The target is the HTH-type transcriptional regulator Xre from Bacillota.

Target sequence: MENVIIAKRLVELRGVRTQKEVAESLGISISALSMYEIGQRIPRDEVKIKIAKYYGKSVQDIFFKQ

Starting nanobody, numbered sequentially along the chain: QVQLVETGGGLVQAGGSLRLSCVASGGTYSIFSAGWFRQAPGKERDFVAGILWSSGAAYYQDSVKGRFTISRDNAKNTVYLQMNSLKPEDTAVYYCKALFISRGNPNKAYEVWGRGTLVTVSS

Here is the predicted structure of the unmutated complex.
Amino acid sequence: MENVIIAKRLVELRGVRTQKEVAESLGISISALSMYEIGQRIPRDEVKIKIAKYYGKSVQDIFFKQ
Amino acid sequence: QVQLVETGGGLVQAGGSLRLSCVASGGTYSIFSAGWFRQAPGKERDFVAGILWSSGAAYYQDSVKGRFTISRDNAKNTVYLQMNSLKPEDTAVYYCKALFISRGNPNKAYEVWGRGTLVTVSS
């Protein structure tokens, strides 16, 4: 899995929302979201599903599409 | 190949300050992001701060926000952690981690960890 591509997608999808807003909606810490968005960590599968639902995208489009 | 070397650790009194440096060397890669992690004895390695290289956008663990500042110097391939108002609970080995992008494929990235530098904060 390409950490850089995923990180770029997550930052783009978040757009003008704050990390606090998104992390609270996902039930994750701001530090976890930060690590995903700088490519320092890939989310676990259950978190991938939450992220995809929050942004209205498929898990495939965010985490597996080239 | 690519190496990360941390410096600046040591013993400091509570309320004091330290500046950690992490120098990247040994390759023809560009840096996508860098971060600092710490591991106290008997604990898991925890995220402290991170920075996106291109924009300089910085991210912090809540417990260090307002006390620690991450920054980078593009010319020196160096990331810094300025640690102020240090507390005994900040005592840990601090590790630098960076995500490098290969020139050949900008979508492929390589993670590299430094060896760590010990920070001890005495009361």
């Amino acid at each position: 899995m390409e950490n850089v591509i995923i990180a770029k997608r997550l930052v783009e999808l978040r757009g003008v929302r704050t990390q606090k807003e998104v992390a609270e909606s996902l039930g994750i810490s701001i530090s976890a979201l930060s690590m995903y968005e700088i490519g320092q960590r890939i989310p676990r599968d259950e978190v991938k599903i939450k992220i995809a639902k929050y942004y209205g995208k498929s898990v495939q489009d965010i985490f597996f599409k080239q | 190949q690519v190496q990360l070397v941390e410096t600046g650790g040591g013993l400091v009194q509570a309320g004091g300050s330290l500046r950690l440096s992490c120098v990247a060397s040994g390759g023809t890669y560009s840096i996508f992001s860098a971060g600092w992690f710490r591991q106290a004895p008997g604990k898991e390695r925890d995220f402290v701060a991170g920075i996106l290289w291109s924009s300089g956008a910085a991210y912090y663990q809540d417990s260090v926000k307002g006390r620690f500042t991450i920054s980078r110097d593009n010319a020196k391939n160096t990331v810094y952690l300025q640690m102020n108002s240090l507390k005994p609970e900040d005592t840990a080995v601090y590790y630098c981690k960076a995500l490098f992008i290969s020139r050949g494929n900008p979508n492929k990235a390589y993670e590299v960890w430094g060896r760590g530098t010990l920070v001890t904060v005495s009361s």

Every structure here, and every gain or loss of binding, comes from calculation rather than experiment.

The first step, p.Leu99Trp + p.Glu111Val in CDR3, is predicted to strengthen binding. Leu99 lies against target Val4 and Gly39. The larger tryptophan keeps both, reaches Ile38 and Gln40, and hydrogen-bonds to the Gly39 backbone. Val111 gives up glutamate's hydrogen bond to target Asn3 and only grazes Val4. The nanobody shifts: its Tyr59 gains a hydrogen bond to target Gln19, while its Ser33 and Lys97 lose theirs to Gln40 and that residue's backbone, respectively. Fuller coverage by the indole ring plausibly helps, although the changes are not tested apart. Both carry forward into the new parent.

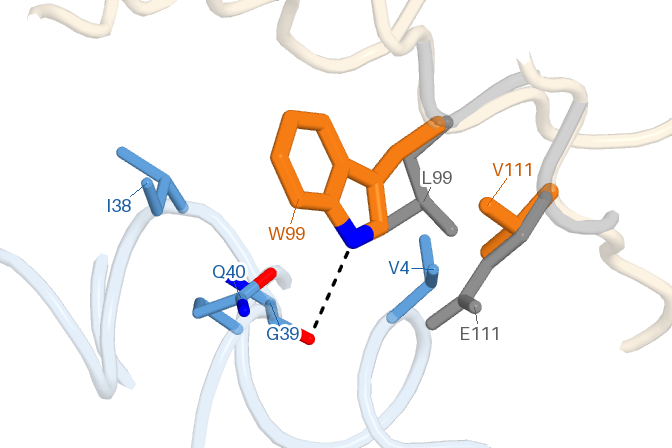
p.Leu99Trp + p.Glu111Val near target Val4, Ile38, Gly39 and Gln40, with the old binder laid onto the new pose, old side chains gray, new ones orange and target residues blue. Each close-up shows one of several predicted models, with close polar atoms joined by dashes; a bond that most other predictions lack is treated as absent in the text.

With p.Ser33Ala + p.Tyr110Leu, predicted binding is sharply reduced. In the parent, CDR1 Ser33 rests on target Ile38 and hydrogen-bonds to its backbone, which an alanine side chain cannot do. CDR3 Tyr110 has no lasting contact. The variant cannot be placed reliably on the target, and this pair alone cannot show whether either change is harmful in itself.

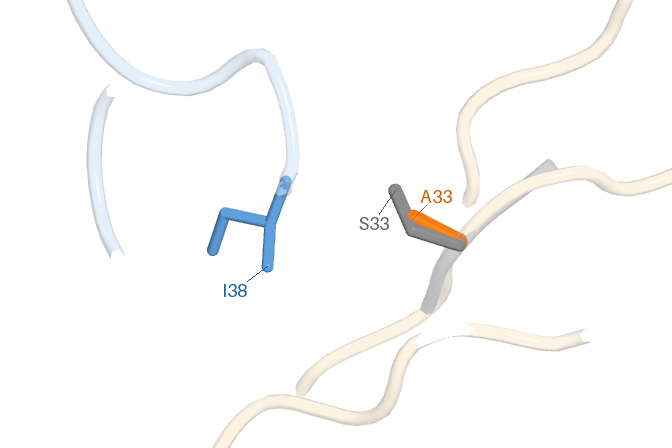
p.Ser33Ala beside target Ile38, with the variant overlaid on the parent's pose.

Next, p.Leu52Arg + p.Tyr59His in CDR2 is predicted to weaken binding greatly. Leu52 sits against target Val11 and Ile38, while Tyr59 covers Ser34 and Ile38 and hydrogen-bonds to Gln19. No dependable complex emerges. Arginine brings charge to a nonpolar patch and histidine has less reach than tyrosine, so either could be responsible.

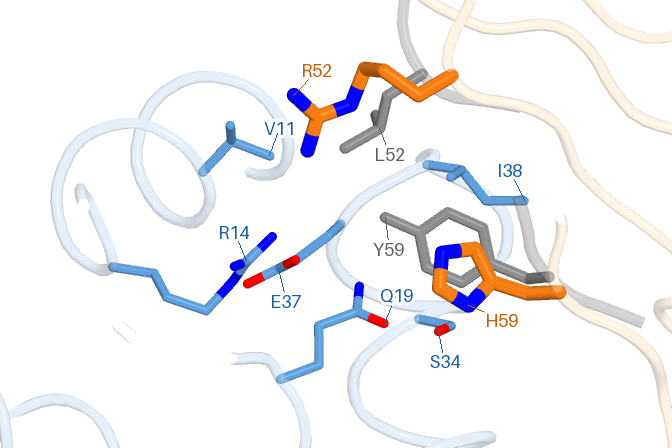
p.Leu52Arg + p.Tyr59His among target Val11, Arg14, Gln19, Ser34, Glu37 and Ile38.

At the same positions, p.Leu52Phe + p.Tyr59Gly leaves predicted binding much reduced, with no trustworthy pose. Phenylalanine keeps position 52 hydrophobic but presents a broad, rigid ring to target Val11 and Ile38. Glycine removes the whole side chain that spans target Gln19, Ser34 and Ile38, a loss that could be enough on its own.

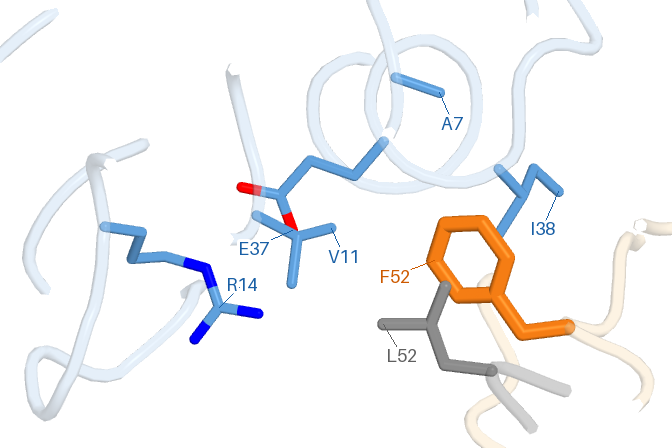
p.Leu52Phe with target Ala7, Val11, Arg14, Glu37 and Ile38.

The CDR3 pair p.Pro106Gly + p.Ala109Lys causes a steep fall in predicted binding. The parent's Pro106 only brushes target Ile5 and Lys8, while Ala109 nestles against Val4 and Ile5. The variant's placement is uncertain. A long, charged lysine may fit poorly against those nonpolar helix residues, and exchanging proline for glycine may loosen the loop.

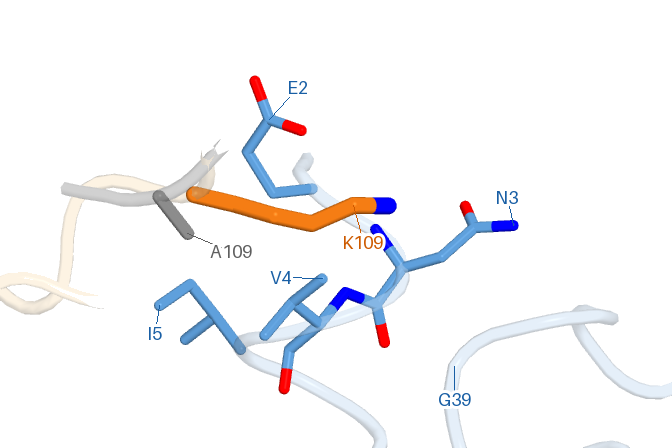
p.Ala109Lys near target Asn3, Val4 and Ile5, with the variant overlaid on the parent's pose.

For p.Leu52Asn + p.Pro106Glu, predicted binding is greatly reduced. Asparagine is close to leucine in size but offers a polar amide to target Val11 and Ile38. Glutamate could in principle pair with target Lys8, which Pro106 skims, but there is no reliable pose to support that. Lost hydrophobic contact and a less constrained CDR3 are both possible causes.

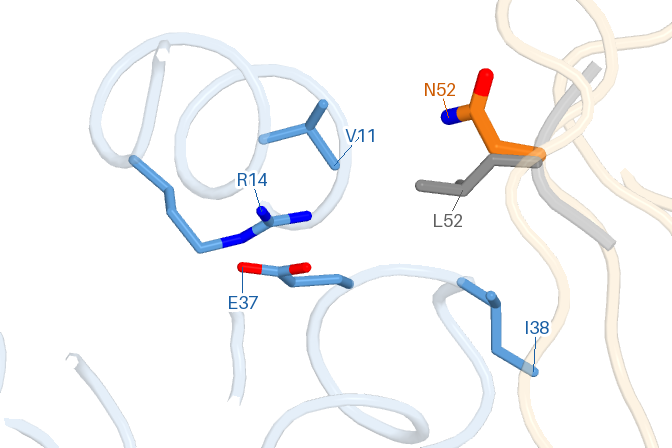
p.Leu52Asn with target Val11, Arg14, Glu37 and Ile38.

Combining p.Lys97Val + p.Ala109Ile in CDR3 is predicted to weaken binding severely, and the model settles on no clear arrangement. Valine cannot make the hydrogen bond that Lys97 donates to target Gln40. Isoleucine matches the nonpolar character of target Val4 and Ile5, but its branched side chain may need more room than alanine's place allows.

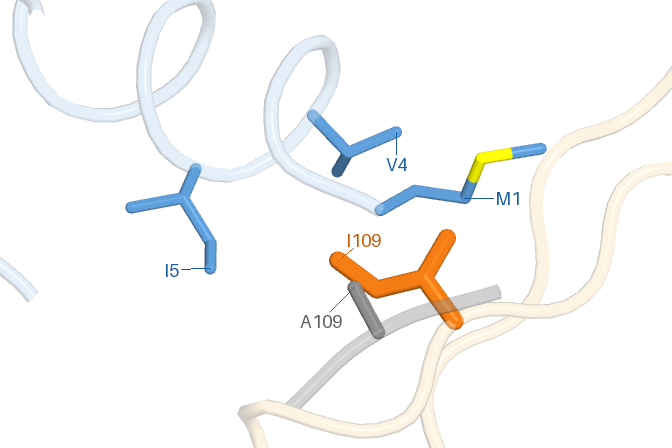
p.Ala109Ile beside target Met1, Val4 and Ile5.

Predicted binding is far lower with p.Leu52Pro + p.Tyr59Arg, which yields no credible pose. Proline lacks leucine's reach toward target Val11 and Ile38 and may distort the CDR2 backbone. Arginine can donate hydrogen bonds, but it would be a charged, flexible substitute for the ring that lies across target Ser34 and Ile38.

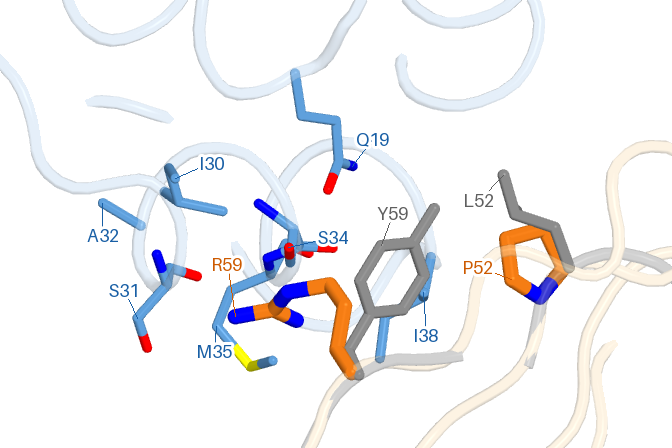
p.Leu52Pro + p.Tyr59Arg near target Gln19, Ser31, Ser34, Met35 and Ile38, with the variant overlaid on the parent's pose.

With p.Ser55Asp + p.Tyr110Leu, predicted binding is greatly improved. CDR2 position 55 has no persistent target contact as either serine or aspartate, and Leu110 adds just a light touch on target Met1 where tyrosine had none. These contacts do not explain a gain of this size. Leu110 also features in the second step's steep loss, so its effect cannot be judged apart from its companion change. This variant becomes the parent.

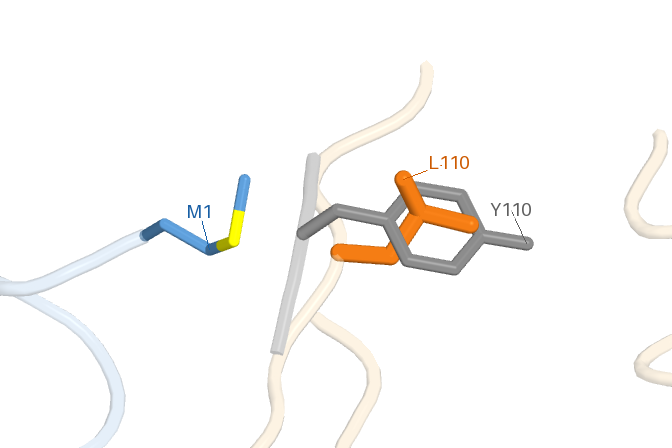
p.Tyr110Leu next to target Met1.

On this background, p.Leu52Val + p.Ala109Tyr is predicted to weaken binding substantially. The parent's Ala109 now meets target Met1 as well as Val4 and Ile5, and a tyrosine ring may crowd them. Valine remains nonpolar but may be too short to bridge target Val11 and Ile38 as Leu52 does. The resulting complex is too uncertain to distinguish these explanations.

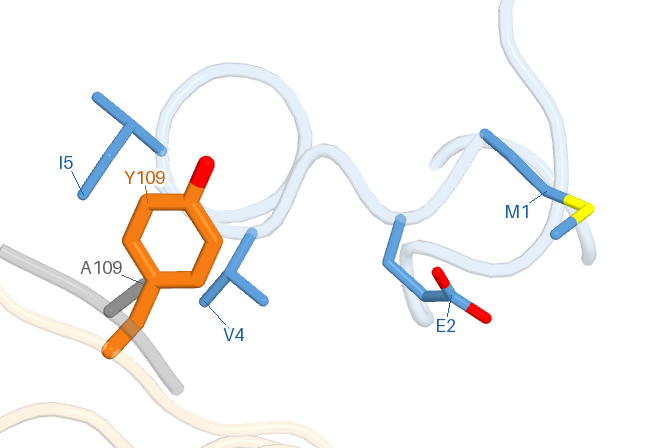
p.Ala109Tyr with target Met1, Glu2, Val4 and Ile5.

The adjacent CDR3 changes p.Trp99Asp + p.Phe100His leave predicted binding heavily reduced and the pose unresolved. Trp99 spreads over target Val4, Ile38, Gly39 and Gln40 and bonds to the Gly39 backbone, whereas Phe100 merely skims Val4. Putting a small carboxylate in place of that broad ring seems the likelier cause, though it is not isolated.

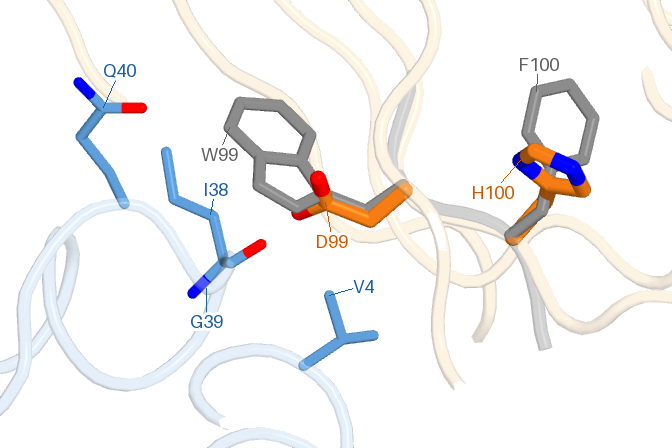
p.Trp99Asp + p.Phe100His near target Val4, Ile38, Gly39 and Gln40, with the variant overlaid on the parent's pose.

After p.Leu52Phe + p.Ile101Leu, predicted binding drops sharply. Both changes preserve hydrophobicity, yet no reliable complex forms in the model. Leu52 fits against target Val11 and Ile38, and CDR3 Ile101 against Val4 and Lys8. The added ring or the shifted branch may disturb that fit, suggesting that shape matters here as well as nonpolar character.

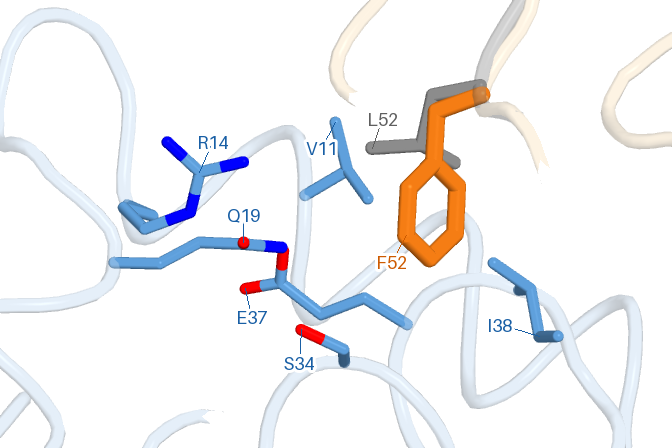
p.Leu52Phe with target Val11, Arg14, Glu37 and Ile38, with the variant overlaid on the parent's pose.

The pair p.Ser54Met + p.Ala109Ile is predicted to weaken binding considerably, with no convincing placement. CDR2 Ser54 has only a glancing contact with target Val11, and methionine adds length there. Isoleucine enlarges the side chain facing target Met1, Val4 and Ile5. Its appearance in losses with different companions strengthens the suspicion that position 109 has little spare room.

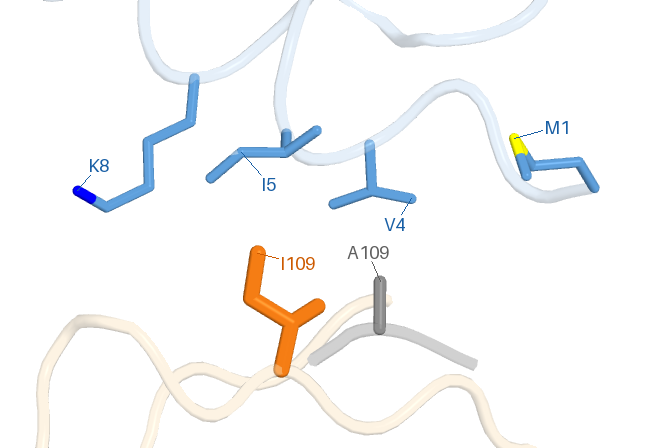
p.Ala109Ile with target Met1, Val4, Ile5 and Lys8.

For p.Ser33Ala + p.Ala109Pro, predicted binding is strongly reduced and the pose is undetermined. Alanine removes the hydroxyl that bonds to the backbone of target Ile38. Proline is compact, but it restricts the CDR3 backbone and removes an amide hydrogen just where Ala109 meets target Met1, Val4 and Ile5. The pair does not reveal which matters more.

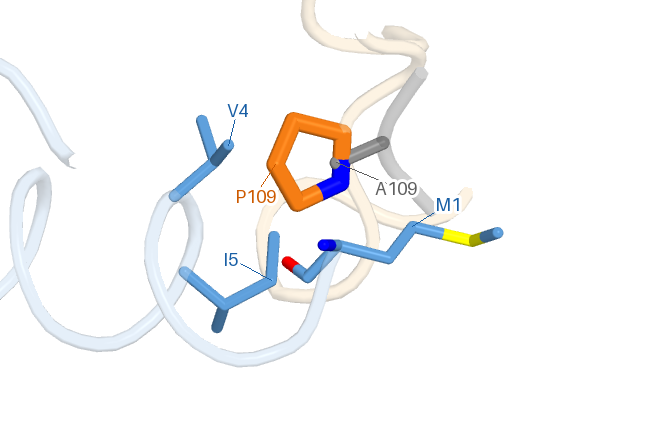
p.Ala109Pro near target Met1, Val4 and Ile5, with the variant overlaid on the parent's pose.

In CDR1, p.Phe32His + p.Ser33Ala improves predicted binding. Histidine keeps phenylalanine's contacts with target Val4, Ala7, Lys8 and Ile38, extends to Val11, and hydrogen-bonds to the Glu37 backbone. Ala33 stays against Ile38 without serine's hydrogen bond. Elsewhere, binder Asp55 forms a salt bridge with target Arg14, Leu52 reaches Glu37 and Tyr59 meets Met35, while Trp99 loses its bond to Gly39.

A ring that can both pack and hydrogen-bond appears well suited to position 32, and it may make up for the missing hydroxyl next door. Ala33 is evidently tolerated in this setting, so the earlier losses involving it depend on context. Both changes pass into the parent.

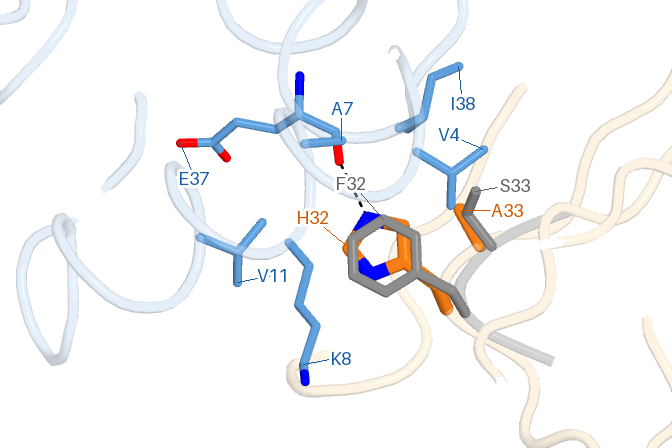
p.Phe32His + p.Ser33Ala among target Val4, Ala7, Lys8, Val11, Glu37 and Ile38.

Predicted binding is much reduced by p.Tyr59Ala + p.Trp99Arg. The parent's Tyr59 now lies along target Ser31, Ser34 and Met35, and Trp99 covers Val4 and the stretch from Ile38 to Gln40. Without these rings the nanobody adopts another pose, in which Ala59 just grazes target Arg17 and Arg99 brushes Val11, Gly15 and Val16. The aromatic side chains probably help hold the parent's orientation.

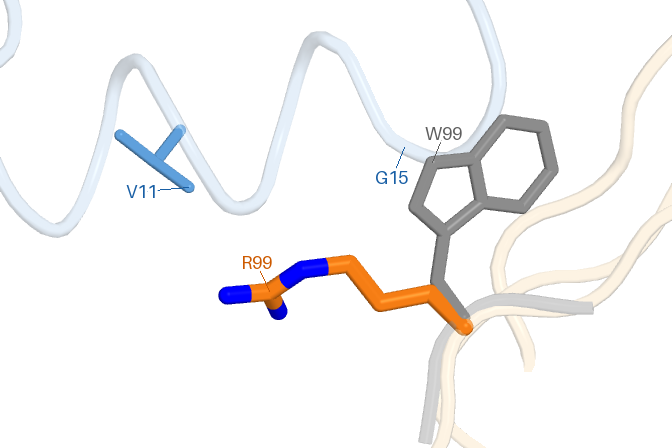
p.Trp99Arg near target Val11 and Gly15, with the old binder laid onto the new pose.

With p.His32Leu + p.Phe100Trp, predicted binding falls steeply and no dependable pose remains. Leucine has neither histidine's flat ring nor its ability to bond to the backbone of target Glu37. Since phenylalanine also supports a modelled complex at position 32, the missing bond is unlikely to be the whole explanation. The lost ring could matter, as could tryptophan's bulk where Phe100 lightly meets target Val4.

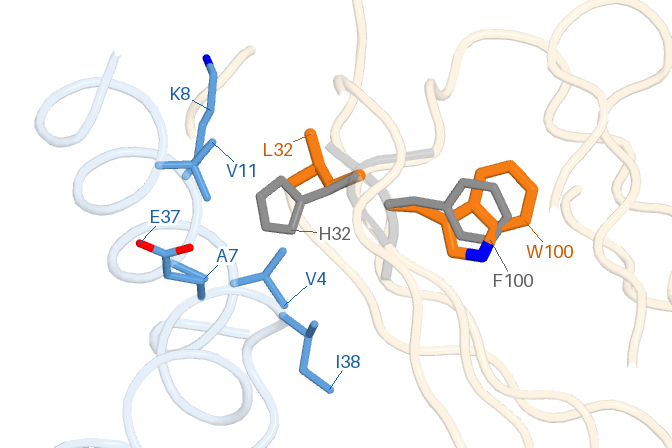
p.His32Leu + p.Phe100Trp near target Val4, Ala7, Lys8, Val11, Glu37 and Ile38, with the variant overlaid on the parent's pose.

The changes p.Ala33Met + p.Val111Asn are predicted to weaken binding greatly, leaving the complex ill defined. Ala33 sits directly against target Ile38, where serine also fits but methionine may be too long. Val111 makes only faint contact with target Met1 and Val4, and asparagine puts a polar group beside them. Crowding at position 33 is a reasonable but unproven reading.

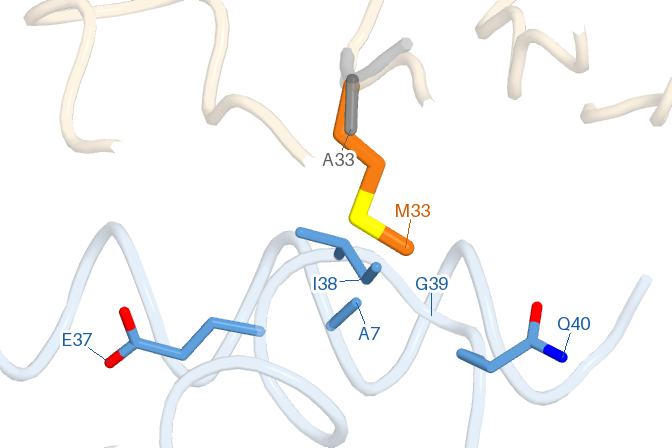
p.Ala33Met near target Ala7, Glu37, Ile38, Gly39 and Gln40, with the variant overlaid on the parent's pose.

For p.Leu52Trp + p.Tyr59Leu, predicted binding is sharply reduced. Trp52 keeps leucine's contacts with target Glu37 and Ile38, trades Val11 for Ser34, and adds a hydrogen bond to the Glu37 backbone. Leu59 retains Ser34 but loses Ser31 and Met35. Binder His32 also loses target Val11 and Ile38, and the salt bridge from binder Asp55 to target Arg14 disappears. The new hydrogen bond apparently cannot offset this wider disruption.

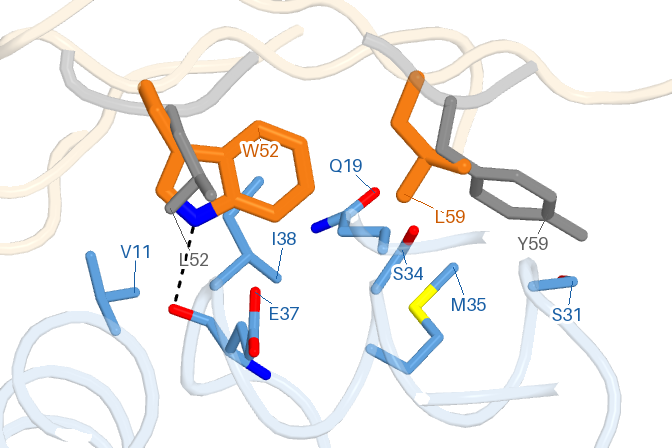
p.Leu52Trp + p.Tyr59Leu among target Val11, Ser31, Ser34, Met35, Glu37 and Ile38.

The best design overall carries p.Phe32His + p.Ser33Ala + p.Ser55Asp + p.Leu99Trp + p.Tyr110Leu + p.Glu111Val. Its interface is modelled with confidence, and its predicted binding is greatly improved over the starting nanobody.

Final sequence: QVQLVETGGGLVQAGGSLRLSCVASGGTYSIHAAGWFRQAPGKERDFVAGILWSDGAAYYQDSVKGRFTISRDNAKNTVYLQMNSLKPEDTAVYYCKAWFISRGNPNKALVVWGRGTLVTVSS

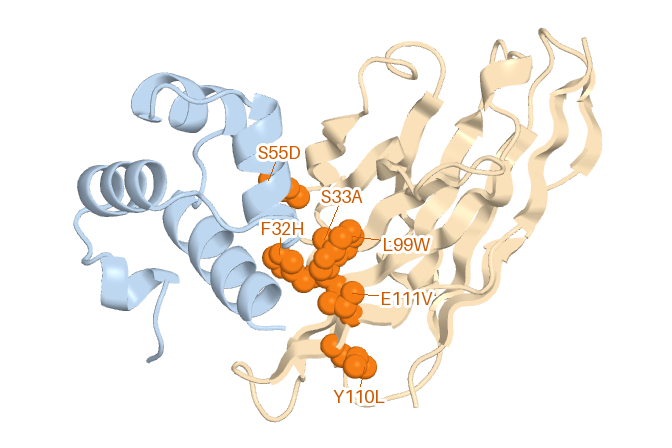
The final complex, with the target pale blue, the binder pale orange and side chains that differ from the start shown as orange spheres.

The predictions favor a binder that closely covers the target's nonpolar helical surface around Val4, Val11 and Ile38, with polar contacts at its margins. The preferred design uses histidine at binder position 32 to pack there and bond to the target Glu37 backbone, a small residue at 33 against Ile38, and leucine at 52 across Val11 and Ile38. Large aromatic side chains flank these: binder Tyr59 along target Ser31, Ser34 and Met35, and binder Trp99 over Val4 and Ile38 to Gln40. The nanobody's Ile101 and compact Ala109 fit against target Val4 and Ile5, while its framework Phe37 and Phe47 meet Gln40 and Met35, respectively. At the edges, binder Asp55 pairs with target Arg14 and binder Lys97 hydrogen-bonds to Gln40. Leu110 and Val111 are worth retaining as parts of favorable pairs, although their contacts are slight.

The predictions argue against adding bulk at binder positions 33 and 109, removing the rings at 32, 59 and 99, or placing charge against the nonpolar patch. Every variant that replaces Leu52, Tyr59 or Ala109 has much weaker predicted binding, even when the replacement is hydrophobic. Because all changes come in pairs, these preferences are inferences from recurring patterns, and they favor preserving the close fit of the core while exploring polar partners around it.